Reshaping a nanobody against the hydrolase GloC

An arginine sits in a loop of hydroxyacylglutathione hydrolase GloC, from an unclassified Lentisphaerota bacterium, with an aspartate two residues along and aromatic side chains nearby. This patch is the target site for a nanobody. The structures here are models, and every effect on binding is predicted from them rather than measured.

Target: MENFRVIPVGMLAVNCYLVLDEAAERLFVVDPGDDADLIVAAAREMPHREAVILLTHAHVDHIGAVPEVARALKVKTVWLAPGDVPMYGSPSNNLLPYLAAVAGLPPTVSEWPWRDPELLSTPGHSRGGSCFYFRSRKILLSGDTLFAGSVGRTDFPGGDFALLEQGIREKILTLPDEVKVYPGHGPATTVGAERRNNPYLV

Starting nanobody: QVQLVESGGGLVQPRGSLRLSCAASGFSSRISNVSWYRQAPGKEREMVSTIRSGDSKTNYSDSVKGRFTISRDNAKNTVYLHMNSLKPEDTAVYYCNAFVGLAWPWGQGTQVTVSS

Co-folded model of the target and the binder:
Amino acid sequence: MENFRVIPVGMLAVNCYLVLDEAAERLFVVDPGDDADLIVAAAREMPHREAVILLTHAHVDHIGAVPEVARALKVKTVWLAPGDVPMYGSPSNNLLPYLAAVAGLPPTVSEWPWRDPELLSTPGHSRGGSCFYFRSRKILLSGDTLFAGSVGRTDFPGGDFALLEQGIREKILTLPDEVKVYPGHGPATTVGAERRNNPYLV
Amino acid sequence: QVQLVESGGGLVQPRGSLRLSCAASGFSSRISNVSWYRQAPGKEREMVSTIRSGDSKTNYSDSVKGRFTISRDNAKNTVYLHMNSLKPEDTAVYYCNAFVGLAWPWGQGTQVTVSS
């Protein structure tokens, strides 16, 4: 039984992550950006009693399949950091000219009741940018905060490079070297590799 | 499809100068975080310089500080690497890696050769 899956979705190949907490029978669906049928099919192969959607941030490429996935998996909880709630609920979630905004989104909650994953607030790519640290698995879902060899761009509305850099240094680069970083786009990396080699952090 | 294109490489004498360009196709796609790397034959690719999105703050490797300058021209959607006081050790293929839209592609590279 596989407890962790990566599903690249949509034209922009956003990484949707499925993380099964077997003990709690809870499936975390992280950033269901597109291709709801692929996400739902994969989720149904991972036995769970509850599905929860976690959003790293509210740009359309990370949220575009939330309505359909939430309906199909009967999700009662969609989590989003407070700083991104205004974007989520409005046409400003677009990434024009690439992607038009998505509408019909279910409401979100901002309370964090889970001990695993741990919530790391890392604003700067967006106002509510967040990472999800699964300490027991030694994995970090970094969204668009940290990539292999790069960091999130900060020239969209709500962007702030100094704040992004501070969050990365204080909350991510302080984790053990072996922690695997699974970003919103592109290949996996490690905390150690990015501490040593990331050109925006050295 | 958005692509990065490096240009401006060539053969130059020692202590000469070149200006490399990193430009994105697609006029509406703002070039954002940009890094320049170089790779000499038989060596690992190494970071040369960065210019970050937002405040356009720059950084340089120790091997090029004081000789190279990275700059951004928003009107042309282009980032430049101004290389001065070139040395034979600067001979390499120079690559840019940059955010363009929602991707961070690599360019194809441009050869810089400093005669010995």

Numbering runs sequentially along each chain, not by an antibody scheme. All replacements are in the nanobody, and each design is made from, and compared with, the best design so far.

The first design carries S32D. In CDR1, Ser32 lies against the target's Arg153 and hydrogen-bonds to its Asp155. The design comes out far behind in the prediction. The aspartate forms a salt bridge with Arg153 but puts a negative charge beside Asp155, apparently a poor trade in this setting.

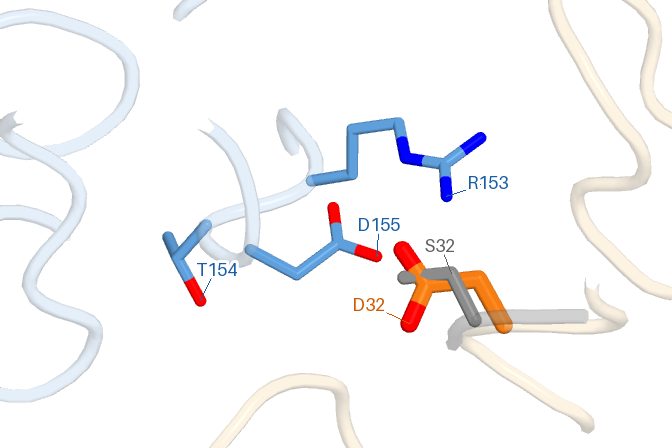
S32D beside the target's Arg153, Thr154 and Asp155, with the old side chain gray, the new one orange and target residues blue. In every panel, a dashed line is a polar contact in that particular model; only those that persist from model to model count as bonds in the text.

S29F replaces another CDR1 serine, which hydrogen-bonds to the target's Tyr98. This is expected to hurt badly. The model finds no reliable placement for the nanobody; perhaps the loop has no room for a ring here.

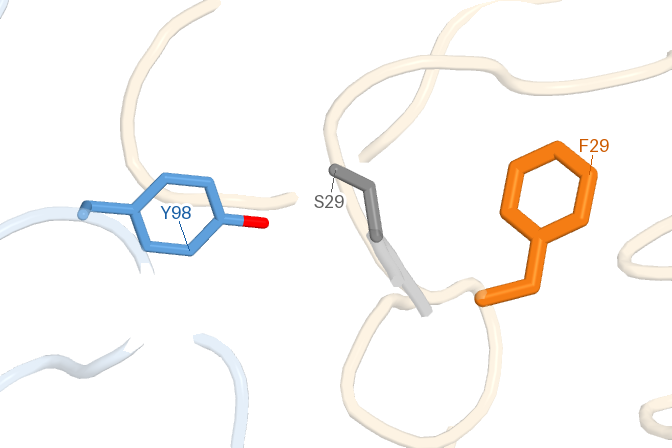
S29F, laid onto the earlier pose, near the target's Tyr98.

Next come S32L, I51H, R52L and F99L together. Besides Ser32, these remove CDR2's Ile51, which grazes the target's Tyr200; Arg52, which rests on Phe161 and Tyr200 and pairs with Glu165; and CDR3's Phe99, which lies on Phe147 and Arg153. Predicted binding is much weaker. The pose is uncertain, and although two polar anchors are gone, no single replacement can be blamed.

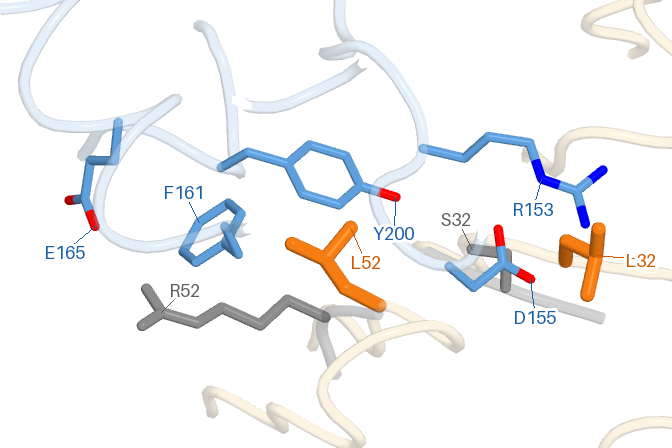
R52L and S32L with the target's Arg153, Asp155, Phe161, Glu165 and Tyr200.

R30S shortens a CDR1 residue that hydrogen-bonds to the target's Arg153 through its backbone. The prediction hardly moves, and Arg30 stays. The serine makes its own bond to Arg153 while Ser29 loses its bond to Tyr98, so gain and loss may cancel.

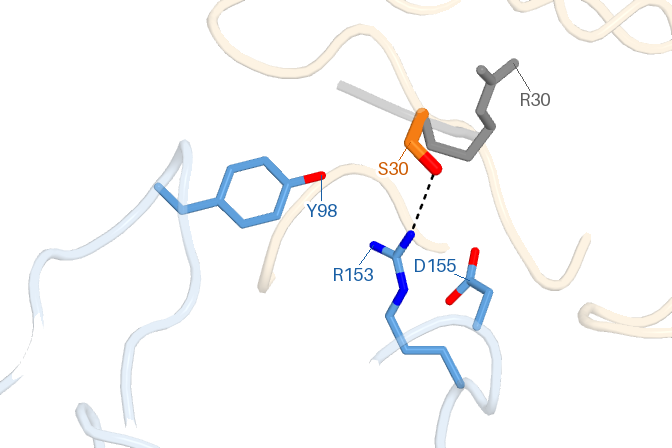
R30S with the target's Tyr98, Arg153 and Asp155.

Another design combines S32E, T58I, F99W and W104L. Ser32 and Phe99 both meet the target's Arg153, Thr58 in CDR2 has no lasting contact, and Trp104 in CDR3 covers Phe147, His185 and Gly186. The combination falls behind in the prediction. Trp99 bonds to the backbone of the target's Val151, Leu104 touches Phe147 and Ser150, and Ile58 remains uninvolved. But Glu32 crowds Asp155 with like charge and Arg52 loses its salt bridge, either of which could contribute.

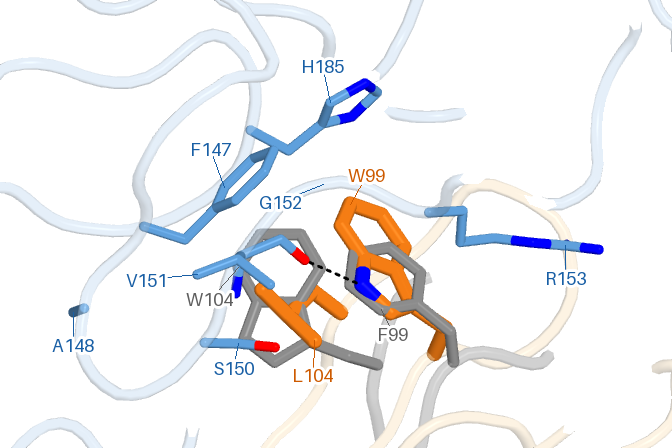
F99W and W104L among the target's Phe147, Ser150, Val151, Arg153 and His185.

S28M, S32E, S35L and F99L follow as a set. Ser28 has no stable partner, Ser35 makes a backbone hydrogen bond with the target's Tyr200, and Ser32 and Phe99 touch Arg153 as before. The set is expected to hurt a great deal. With three CDR1 serines enlarged at once, no dependable pose emerges, and the cause cannot be narrowed down.

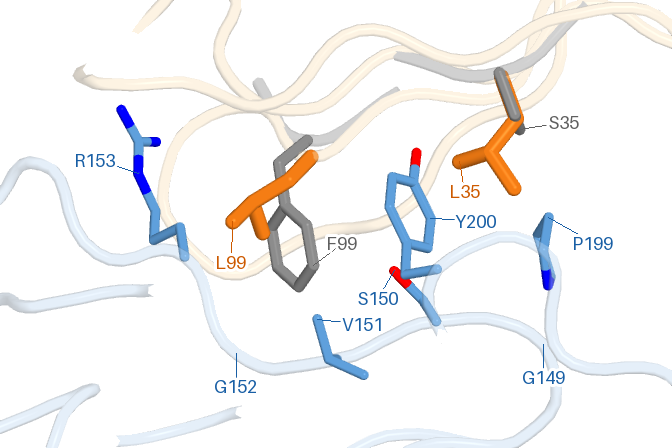
S35L and F99L, laid onto the earlier pose, near the target's Gly149 to Arg153, Pro199 and Tyr200.

S53K alters a CDR2 serine that makes two hydrogen bonds to the target's Thr154 and leans on Asp155. The nanobody is predicted to bind far more weakly. Its placement becomes uncertain, possibly because a long, positive side chain fits poorly so near Arg153.

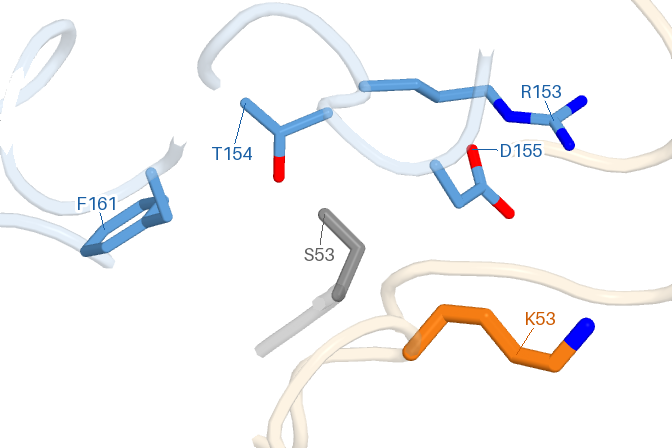
S53K with the target's Arg153, Thr154, Asp155 and Phe161.

F99L is now made alone, removing the ring that lies on the target's Phe147 and Arg153. It comes out about level in the prediction and is not kept. Leucine holds on to Arg153 only, suggesting that the contact with Phe147 adds little from this position.

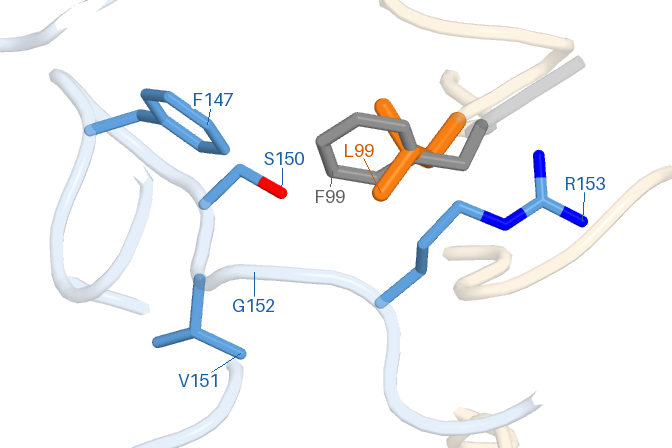
F99L near the target's Phe147 and Ser150 to Arg153.

S32T adds a methyl group to the serine between the target's Arg153 and Asp155. Predicted binding weakens. Threonine only brushes those two residues and loses the hydrogen bond, so its branch may keep the hydroxyl from sitting as serine's does.

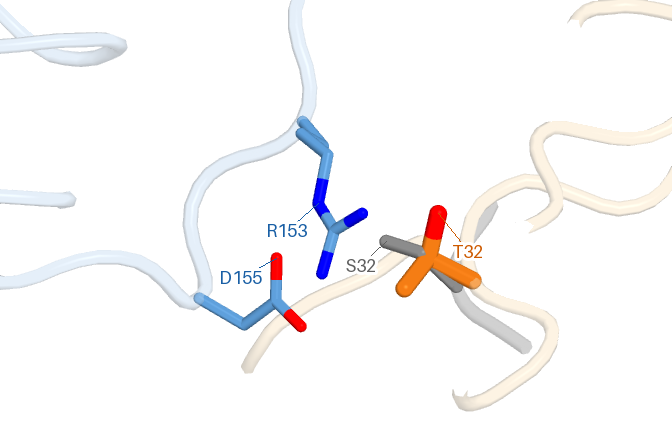
S32T with the target's Arg153 and Asp155.

V34P changes a CDR1 residue whose backbone hydrogen-bonds to the target's Tyr200. It comes out ahead in the prediction and becomes the best design so far. Proline keeps that bond, and the nanobody's Asn33 and Arg52 gain bonds to Tyr200, while Ser35 loses its own and Ser53 loses both to Thr154. Proline restricts the backbone, which may hold this stretch in a shape that suits the tyrosine.

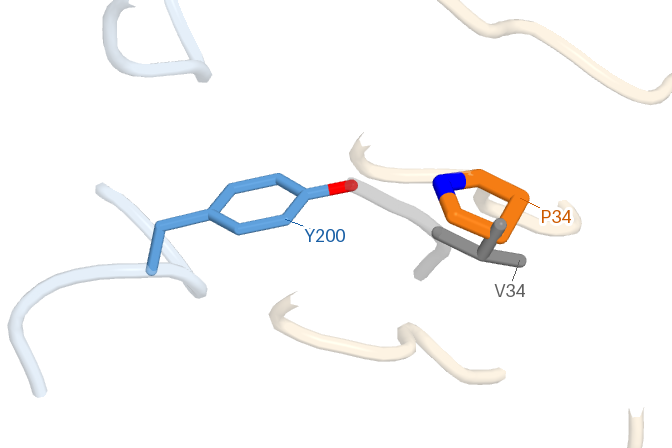
V34P beside the target's Tyr200.

S29F is tried on this proline background, where Ser29 rests against the target's Tyr98. The predicted result is a large loss. Again the model cannot place the nanobody with confidence, consistent with a ring being too bulky here.

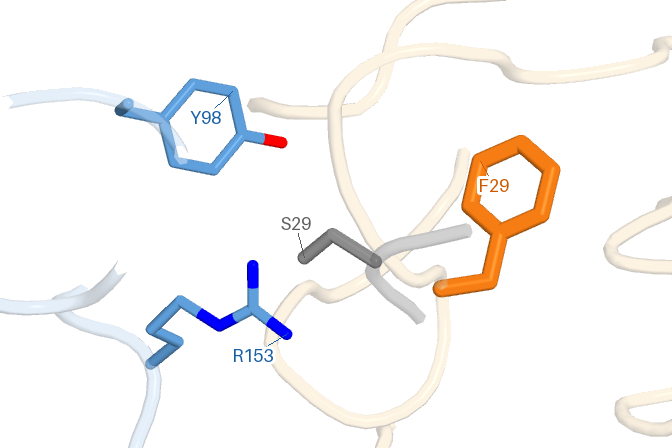
S29F, laid onto the earlier pose, with the target's Tyr98 and Arg153.

The next design makes S32D, G54E, F99N and W104N. At this stage Ser32 touches the target's Arg153, Gly54 in CDR2 skims Thr154 and Phe161, and Phe99 and Trp104 both lie on Phe147 and Ser150. It is predicted to bind more tightly, and all four replacements are carried forward. Asn99 bonds to the backbone of the target's Val151 and lies against Arg153, Asn104 keeps contact with Phe147, and Glu54 reaches Phe161. The nanobody's Val2, Phe27 and Tyr37 gain contacts with Leu12, Leu95 and Gly149 respectively, although Arg52 loses its salt bridge.

Shedding two large rings may let the nanobody settle differently, but no one replacement can take the credit. Asp32, costly on its own earlier, is still close to the target's Asp155 and may merely be tolerated, now that Ser32 had no hydrogen bond left to lose.

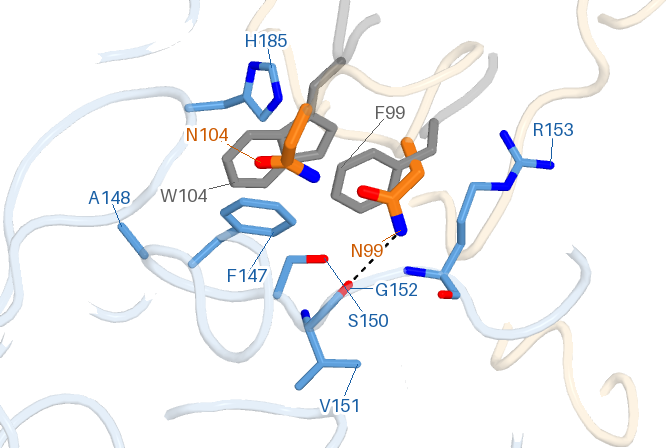
F99N and W104N among the target's Phe147, Ser150, Val151, Arg153 and His185.

S29F, R30S, N99G and N104R are then combined. Ser29 now barely reaches the target's Arg153, Arg30 bonds to it through the backbone, Asn99 holds Val151 and Arg153, and Asn104 touches Phe147. This design lands far behind in the prediction. It has no trustworthy pose; Phe29 is a suspect given its history, but the other changes may matter too.

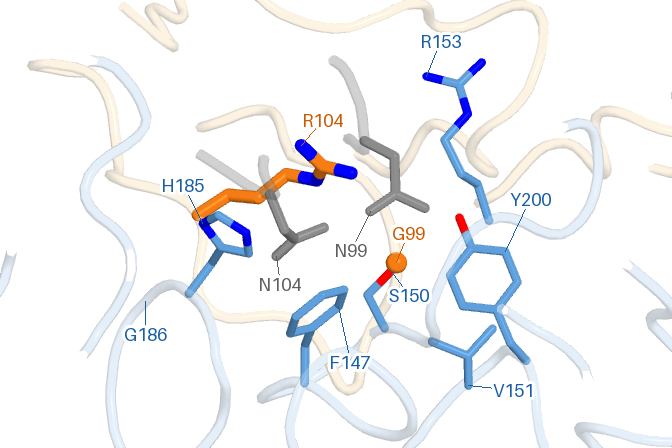
N99G and N104R, laid onto the earlier pose, near the target's Phe147, Val151, Arg153 and His185.

N99Y puts a ring in place of the asparagine that bonds to the target's Val151 and lies on Arg153. It is expected to hurt severely. Tyrosine keeps both contacts and adds Gly152, but the nanobody's Arg30 loses its bond to Arg153 and Asn33 comes away from Tyr200. A ring was acceptable here at the start, yet in the present arrangement it seems to displace CDR1.

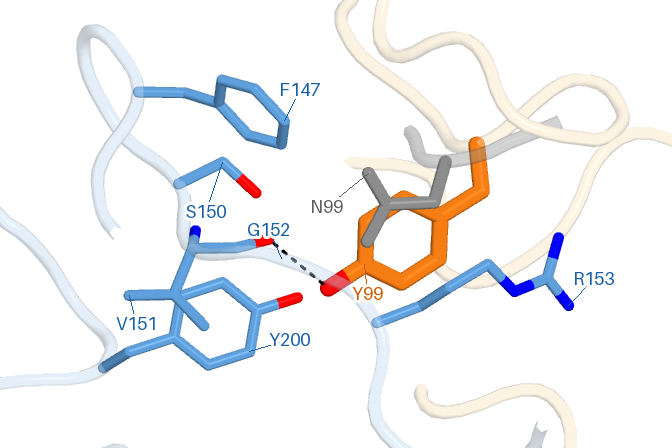
N99Y with the target's Phe147, Ser150 to Arg153 and Tyr200.

N104T swaps the asparagine on the target's Phe147 for a branched residue of similar size. Much weaker binding is predicted. Threonine touches both Phe147 and His185, while the nanobody's Val2 leaves Leu12. These small shifts do not explain so large a drop.

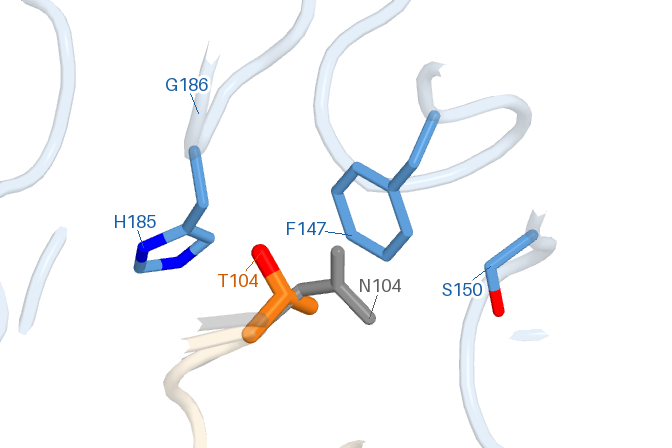
N104T with the target's Phe147, Ser150, His185 and Gly186.

N99A removes the amide from the residue that meets the target's Val151 and Arg153. The prediction puts it far behind. Alanine still touches Arg153, but the bond to Val151 disappears, as does Arg30's to Arg153. Taken with the tyrosine, this suggests that the position now needs both hydrogen bonding and modest size.

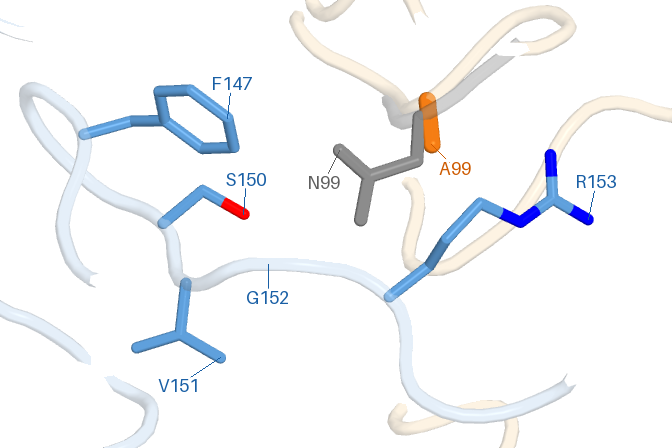
N99A near the target's Phe147 and Ser150 to Arg153.

R30E reverses the charge of the residue whose backbone bonds to the target's Arg153. No real change is predicted, and it is not adopted. Glutamate makes only glancing contact with Arg153 and no salt bridge, while the nanobody's Ser28 gains a backbone bond to Tyr98. Opposite charge alone seems to offer little here.

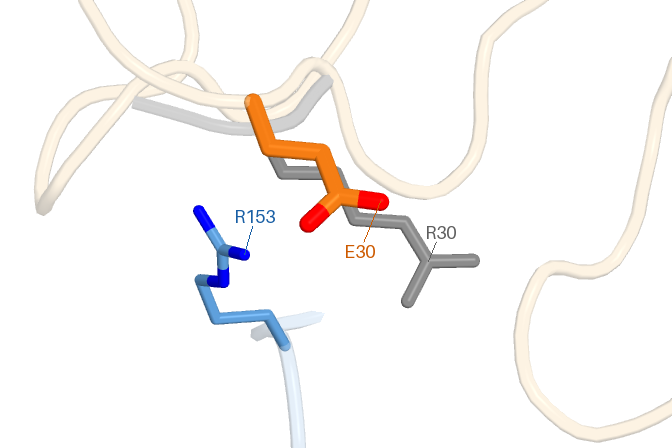
R30E beside the target's Arg153.

R30S is made singly on this same background, where Arg30 has just its backbone bond to the target's Arg153. The replacement is expected to help, and it is kept. Serine preserves that bond and adds one from its hydroxyl, while the nanobody's Gln1 meets Ala13 and Ser28 bonds to Tyr98. Unlike its first outing, the serine holds Arg153 twice and costs no bond elsewhere, which probably accounts for the difference.

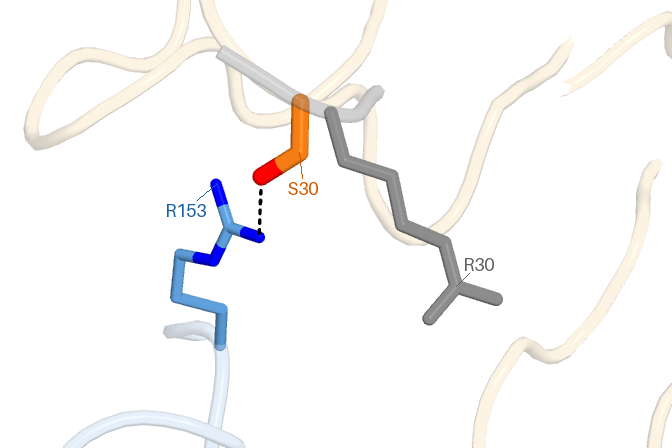
R30S beside the target's Arg153.

This is the best design overall, carrying R30S, S32D, V34P, G54E, F99N and W104N. It comes out far ahead of the start in the prediction, with a confidently modelled interface.

Final nanobody: QVQLVESGGGLVQPRGSLRLSCAASGFSSSIDNPSWYRQAPGKEREMVSTIRSEDSKTNYSDSVKGRFTISRDNAKNTVYLHMNSLKPEDTAVYYCNANVGLANPWGQGTQVTVSS

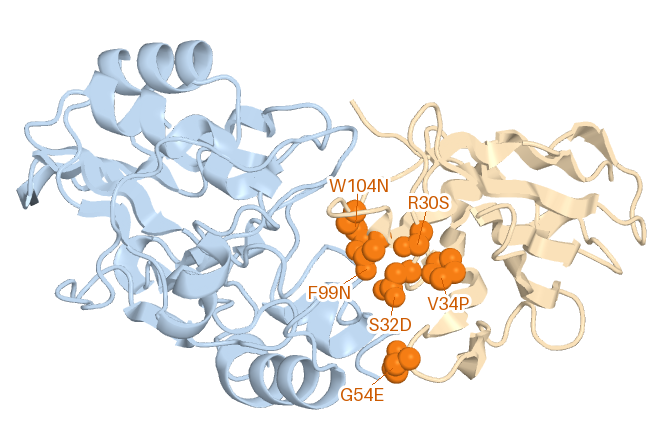
The final complex, with the target pale blue, the nanobody pale orange and side chains that differ from the start as orange spheres.

The predictions favor a binder that surrounds the target's Arg153 with compact polar residues and backbone hydrogen bonds: serine at nanobody position 30, the backbone of Gly101, and asparagine at 99, which also bonds to Val151. The target's Tyr200 is a second anchor, held by the backbone of Asn33, Pro34 and Ile51, with Thr50 and Arg52 lying against it. Hydrophobic contact comes from the nanobody's Phe27 and Leu102 around the target's Leu12 and Leu95, though neither was varied. At 104, facing Phe147, asparagine is preferred to threonine.

The models argue against phenylalanine at 29, lysine at 53 and, once the interface has shifted, tyrosine or alanine at 99. Acidic residues are no easy route to Arg153, since glutamate at 30 gains nothing and position 32 also faces the target's Asp155. Several of these preferences depend on the rest of the nanobody, so a replacement is worth judging afresh when its neighbors change.